# A nanobody against V-type ATP synthase subunit F

Our target is V-type ATP synthase subunit F from Haploplasma modicum.

Target sequence: MKNNESIVCLGHDENALLFNSSGIRGIVVKDRSKLLDEINLLIKNDIKIILISDNFKKEVEEVRNELNGVYPIFLLLPLDGISKDGVEQIRKDVERATGINLF

Starting nanobody, numbered sequentially along the chain: QVQLVESGGGLVQAGGSLRLSCAASGRTYTIYIMGWFRQAPGKERESVAAIKRVTDKTHYADSVKGRFTISRDNSKNTVYLQMNSLKPEDTAVYYCAALSSSGDFYEGTIDYWGQGTQVTVSS

This is the structural model for those sequences.
């Protein structure tokens, strides 16, 4: 939970909060008009990886173009209907891919 | 869509300062880049400064670097251009501009233009 603060999950609904039990801060952005401002804050706080609802795919495409391969890295997730097991599998996949210890 | 309203233009003596403001209204959440262009009499409109919404990264024309500062206030959807050490060659109509993508900020890509505000720098 408190071990790694370089990774955040941004969701369109409360399913993002399931990540809190896996040591990844979950943030709910219900108002789409605030998404880019939230991403701006995460960049300013030196977040390296943003797990983000694929509901926001178009915004992520534009943000990736602006970042041009610089951190943070965005990972699109299908959060609708995600289970606790699904969240844990994602946590493990992120640790394996990045070498970042999340527990 | 998006409306852009400039303010703060006027007459100033060389060496003086002005602060331009641009307030955006409407569907502003789609805007990725805002900035300023200027057009002097008989010249083509040129980019002056831009700020990216997501990163706050800025870009300036060489002729204004070190004298002009662009900033934004996200809570008011407003962009500012602080113009210091003004020169007669800065005399122009200044236009606020906004881009709805993360593309390049040049005249041909701009999605929304303000009406312009006159800045006149006397010697």
């Amino acid at each position: 939970m408190k071990n790694n603060e370089s990774i955040v999950c941004l969701g369109h609904d409360e399913n993002a909060l399931l990540f809190n039990s896996s040591g990844i801060r979950g943030i709910v952005v219900k108002d789409r008009s605030k998404l880019l401002d939230e991403i701006n804050l995460l960049i300013k706080n030196d977040i390296k990886i943003i797990l983000i609802s694929d509901n926001f795919k178009k915004e992520v495409e534009e943000v990736r173009n602006e970042l041009n391969g610089v951190y943070p890295i965005f990972l699109l997730l299908p959060l609708d209907g995600i289970s606790k097991d699904g969240v844990e599998q994602i946590r493990k996949d992120v640790e394996r891919a990045t070498g970042i210890n999340l527990f | 869509q998006v409306q852009l309203v400039e303010s703060g233009g006027g007459l100033v003596q060389a060496g003086g300062s002005l602060r331009l403001s641009c307030a955006a209204s409407g569907r502003t959440y789609t805007i990725y880049i805002m900035g300023w262009f200027r057009q002097a009499p008989g010249k083509e409109r040129e980019s002056v400064a831009a700020i990216k919404r997501v990163t706050d990264k800025t870009h300036y024309a060489d002729s204004v670097k070190g004298r002009f500062t662009i900033s934004r206030d996200n809570s008011k959807n407003t962009v500012y251009l602080q113009m210091n050490s003004l020169k007669p060659e800065d005399t122009a109509v200044y236009y606020c501009a906004a881009l709805s993508s993360s593309g390049d900020f040049y005249e041909g890509t701009i999605d929304y233009w303000g009406q312009g505000t006159q800045v006149t720098v006397s010697s």

Every structure and every change in binding here comes from prediction, not measurement.

## The loops facing target L36, E62 and E66

We begin with Y32G/Y106S. The nanobody's Y32, in CDR1, rests against target L36 and E62, while its Y106, in CDR3, makes no lasting contact. This candidate ranks far lower than the start. It has no reliable pose, plausibly because glycine removes the ring's packing surface.

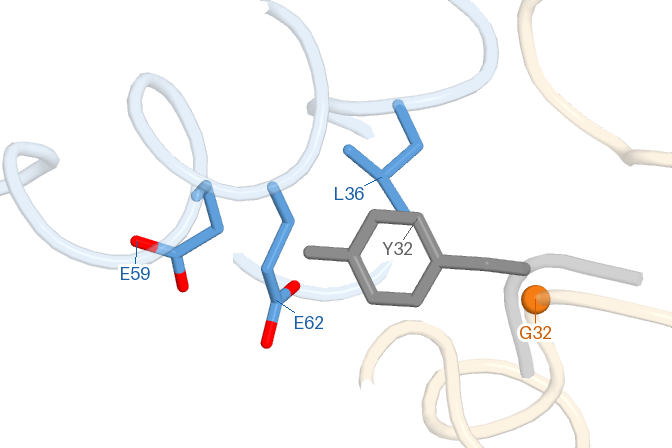
Y32G beside target L36, E59 and E62, with the old side chain gray, the new orange and target residues blue. Dashes in these pictures mark polar contacts in a single prediction; the text counts only contacts that most of the models share.

Now take Y32T/K52E, which replaces the same tyrosine along with a CDR2 lysine lying against target E66. The pair is predicted to be strongly deleterious. No convincing complex emerges; threonine may be too small, and glutamate may repel E66.

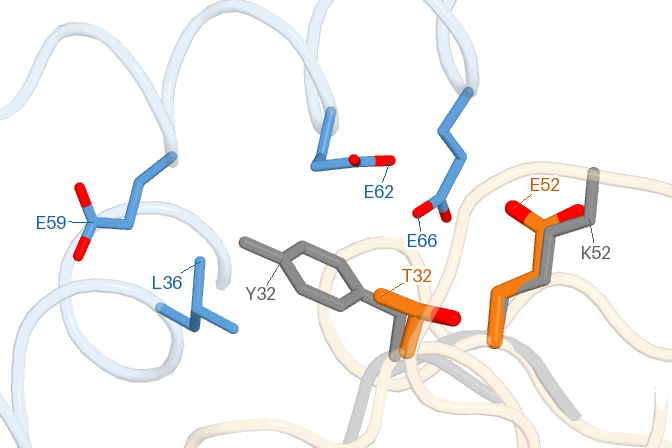
Y32T/K52E laid onto the earlier pose, near target L36, E62 and E66.

In V54I/S101I/S102N, the old CDR2 valine touches target L36 and V63. In CDR3, S101 grazes target E62, and S102 hydrogen-bonds to it. The candidate comes out far behind in the prediction. Its placement is uncertain, so crowding and disrupted hydrogen bonds are only possible explanations.

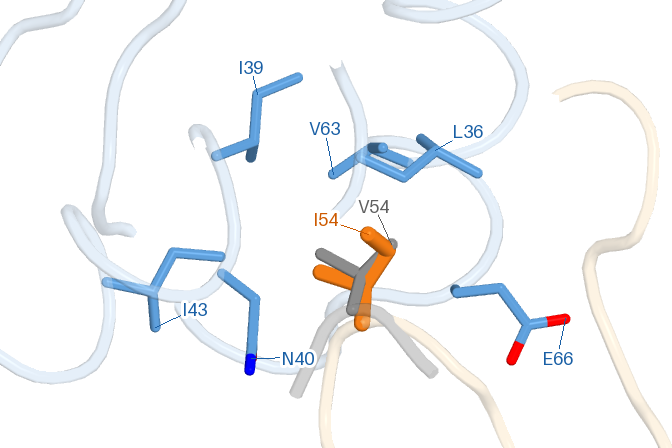
V54I among target L36, N40 and V63.

Next is Y29S/I33T/S101H. In CDR1, Y29 leans on target S33 and I33 has no stable partner; S101, again, brushes target E62. This candidate ranks higher and becomes our working design. The new residues keep much the same contacts, and binder S102 even loses its hydrogen bond to the E62 backbone, so the contacts leave the gain unexplained.

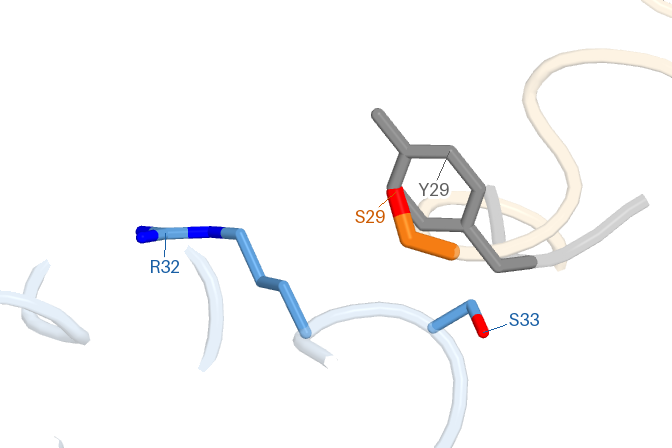
Y29S beside target R32 and S33.

R53K/V54G/D56E takes us into CDR2. R53 forms a salt bridge with target D37 and a hydrogen bond with the S33 backbone, V54 covers target L36 and V63, and D56 pairs with target K44. We get a much weaker predicted binder, with no dependable pose. The charges are preserved, which suggests that side-chain shape or loop stiffness matters here.

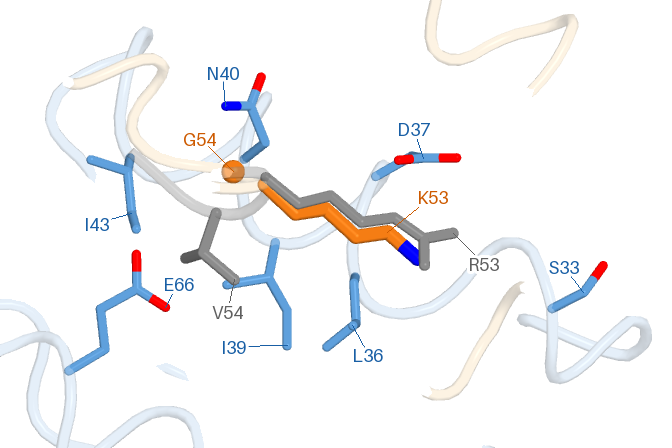
R53K/V54G superimposed on the earlier pose, with target S33, L36, D37 and N40.

With Y32G/H101D/I110V, we change the ring on target L36 and E62, the histidine skimming E62, and a CDR3 isoleucine without steady contact. The result ranks far lower and cannot be placed reliably. Losing the ring is again a suspect, as is bringing an acid near E62.

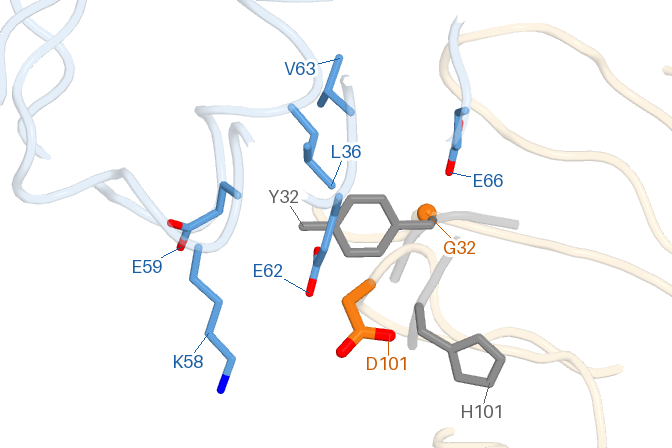
Y32G/H101D near target L36, K58 and E62.

Consider Y32F/D56S. The tyrosine lies on target L36 and E62, and the aspartate forms the salt bridge to target K44. The pair is predicted to be beneficial, and we carry both forward. F32 keeps the ring's contacts and adds target V63, while S56 trades the salt bridge for a hydrogen bond to target N40. Dropping the hydroxyl may help the ring settle against nonpolar side chains, though either mutation could be responsible.

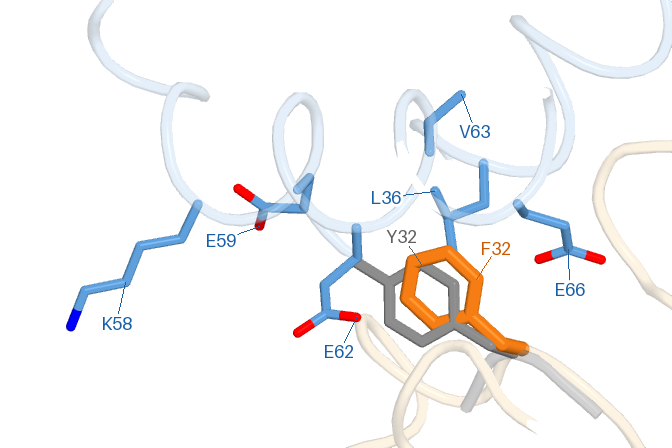
Y32F against target L36, E62 and V63.

## Around target V63 and N40

F32M/V54I/S56F alters the ring and valine that share target L36 and V63, plus the serine bonded to target N40. It ranks far below the working design. M32 and I54 both leave L36 and contact target E66, F56 loses the N40 bond, and binder R53 and R72 give up polar contacts. The interface seems to slide toward E66, where new bonds fail to compensate.

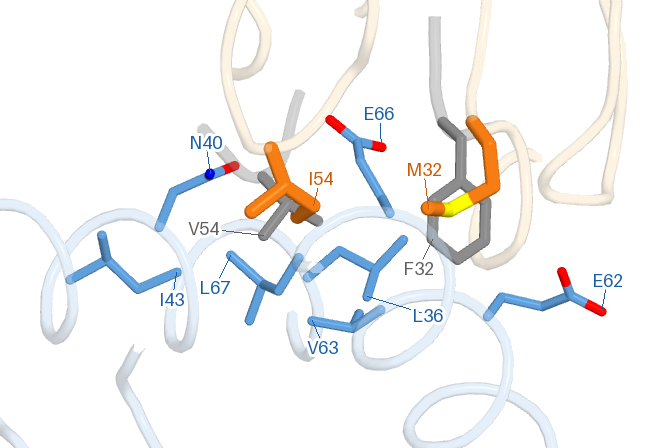
F32M/V54I with target L36, V63, E66 and L67.

What about K52Y/V54H? Binder K52 now has a salt bridge to target E66, and V54 sits on target L36 and V63. The prediction puts this candidate far behind, without a trustworthy pose. Tyrosine cannot supply the charge, and histidine may be too bulky and polar for the valine's place.

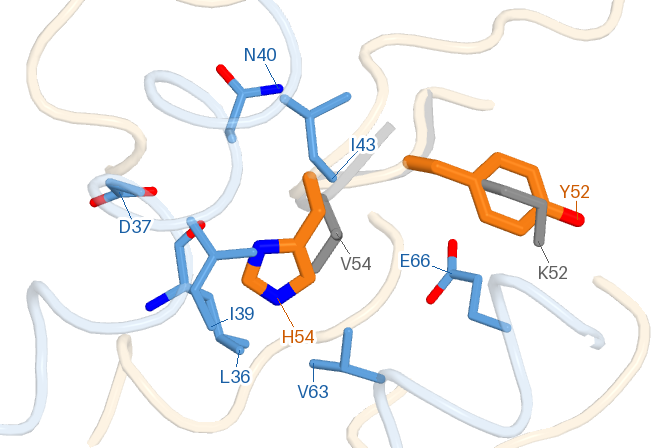
K52Y/V54H laid onto the earlier pose, near target L36, V63 and E66.

I31V/G103K/T109S changes a CDR1 residue that just brushes target L36 and two CDR3 residues with no persistent contact. It is predicted to be neutral, so the working design stays. The replacements remain peripheral, and elsewhere added contacts with target E66 may offset a lost hydrogen bond to E62.

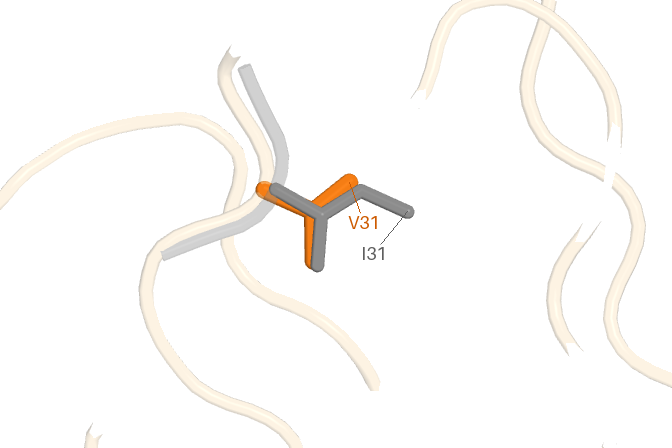
I31V, with no target residue close enough to draw.

## CDR1 and the nanobody's R53

In S29K/F32N/R53Y, the outgoing serine touches target S33, the phenylalanine covers target L36, E62 and V63, and the arginine pairs with target D37. This is expected to be a much weaker binder. No clear docking arrangement remains, perhaps because nonpolar packing and a salt bridge disappear together.

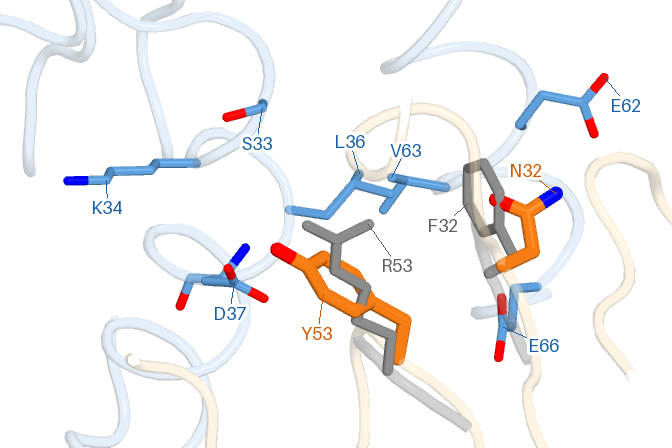
F32N/R53Y overlaid on the earlier pose, with target L36, D37, E62 and V63.

T30W/F32W puts tryptophan where T30 hardly reaches target L36 and where F32 meets L36, E62 and V63. The candidate ranks lower. W30 reaches target K58 and E59, and W32 retains the phenylalanine's partners, so the contacts alone don't explain the drop. One of the larger rings may fit awkwardly.

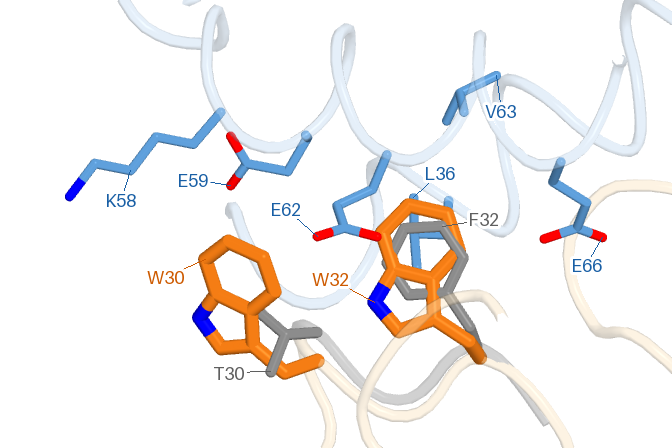
T30W/F32W beside target L36, K58, E59 and E62.

F32W/V54D changes both binder residues resting on target L36 and V63. It is predicted to be highly deleterious, and the pose becomes uncertain. Burying aspartate against nonpolar side chains is probably costly, and the tryptophan may contribute.

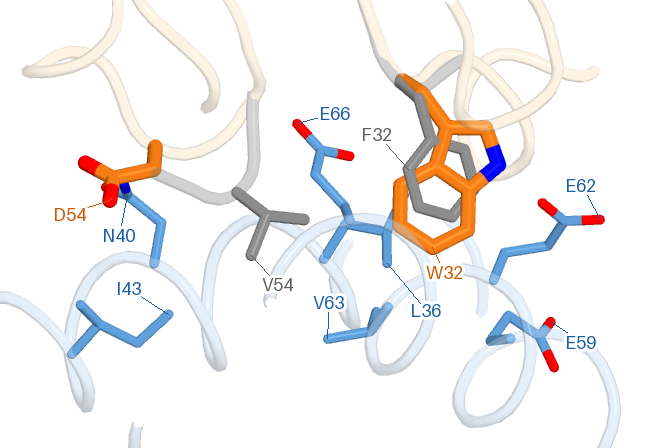
F32W/V54D placed on the earlier pose, near target L36, N40 and V63.

Then comes F32H/R53Y/S56T, affecting the ring on target L36 and V63, the salt bridge to D37 and the hydrogen bond to N40. It ranks far lower, with no well-defined complex. Histidine may be too polar here, and tyrosine lacks arginine's charge, but we cannot separate the effects.

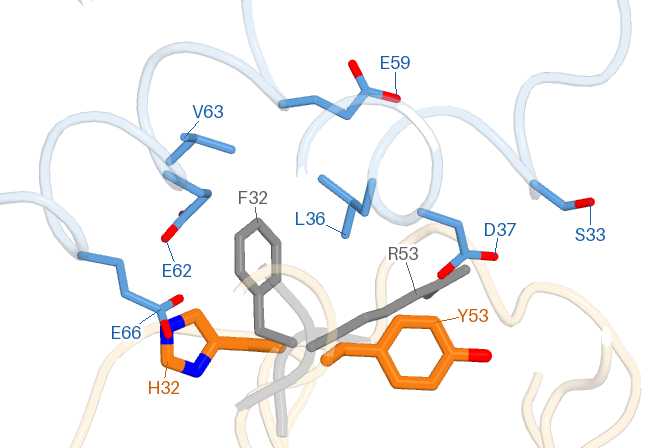
F32H/R53Y laid onto the earlier pose, with target L36, D37 and V63.

S29Y/F32Y/H101S restores starting residues where S29 touches target S33, F32 contacts target L36, E62 and V63, and H101 skims E62. It falls far behind in the prediction. Y29 adds target R32 and binder T55 engages target E66, but Y32 loses V63. That fits a preference for phenylalanine, without isolating it.

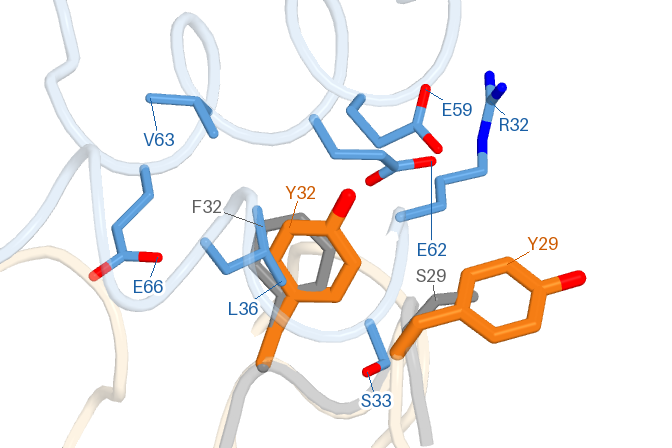
S29Y/F32Y near target R32, S33, L36 and V63.

S29D/R53S replaces two residues that contact target S33; the arginine also engages target L36, D37 and, through its backbone, N40. The expected result is a far weaker binder with no settled pose. Serine is probably too short to replace arginine's interactions, although the new aspartate could also hurt.

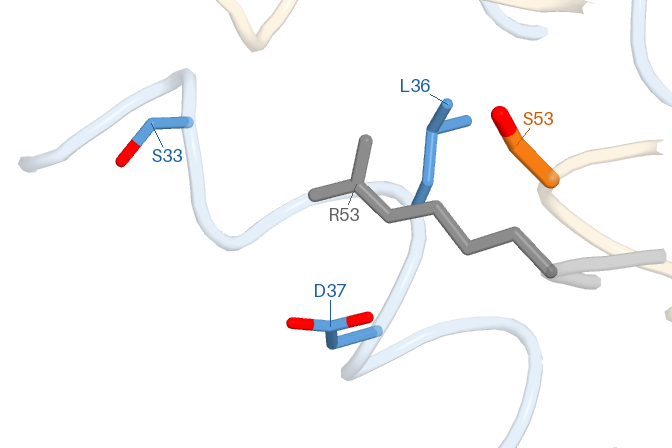
R53S beside target S33, L36 and D37.

In T30F/I31V/T109S, both CDR1 residues only graze target L36, and T109 has no regular partner. This candidate comes out ahead in the prediction, and we keep its mutations. F30 lies against target K58, E59 and E62, while V31 and S109 stay peripheral. Binder S102 gains packing on E62, and S29 leaves target S33. Since I31V/T109S also appeared in a neutral candidate, F30 is the likeliest contributor, perhaps by covering the carbon stems of those charged side chains.

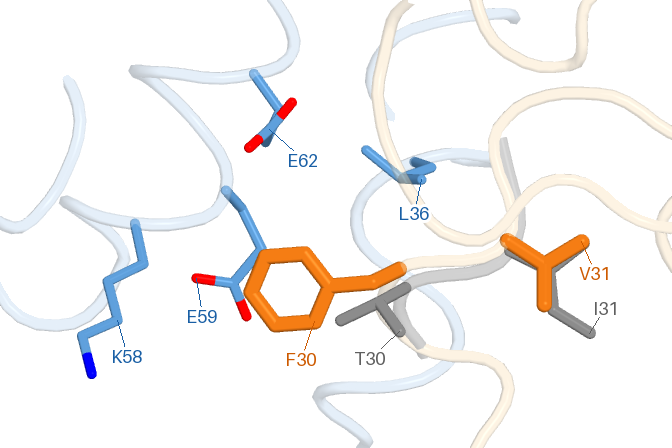
T30F/I31V with target L36, K58, E59 and E62.

## The whole interface

That candidate is the best overall. It carries Y29S/T30F/I31V/Y32F/I33T/D56S/S101H/T109S, ranks far above the start and has a confidently predicted interface.

Final sequence: QVQLVESGGGLVQAGGSLRLSCAASGRTSFVFTMGWFRQAPGKERESVAAIKRVTSKTHYADSVKGRFTISRDNSKNTVYLQMNSLKPEDTAVYYCAALSHSGDFYEGSIDYWGQGTQVTVSS

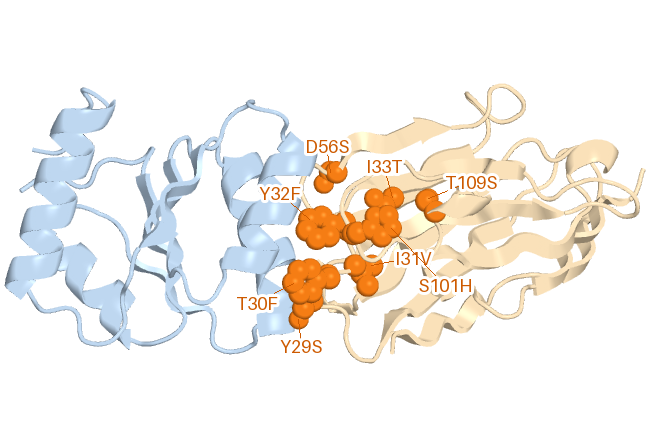
The final complex, with the target pale blue, the binder pale orange and side chains that differ from the start as orange spheres.

So what does this helical surface want? The predictions favor phenylalanine at binder position 32 and a compact valine at 54, both over target L36 and V63, with another phenylalanine at 30 against K58, E59 and E62. Around them, they favor positive charges facing the target's acids: binder R53 and framework R72 with D37, and K52 with E66. Small polar side chains complete the modelled interface, with binder S56 bonding to target N40, and S102 to E62 and N65.

Because the mutations come in groups, the cautions are inferences. The predictions disfavor small, polar, flexible or oversized residues at 32, departures from valine at 54, and replacing K52 or R53. Nor do they reliably reward extra contacts, especially when the packing on target L36 and V63 is disturbed.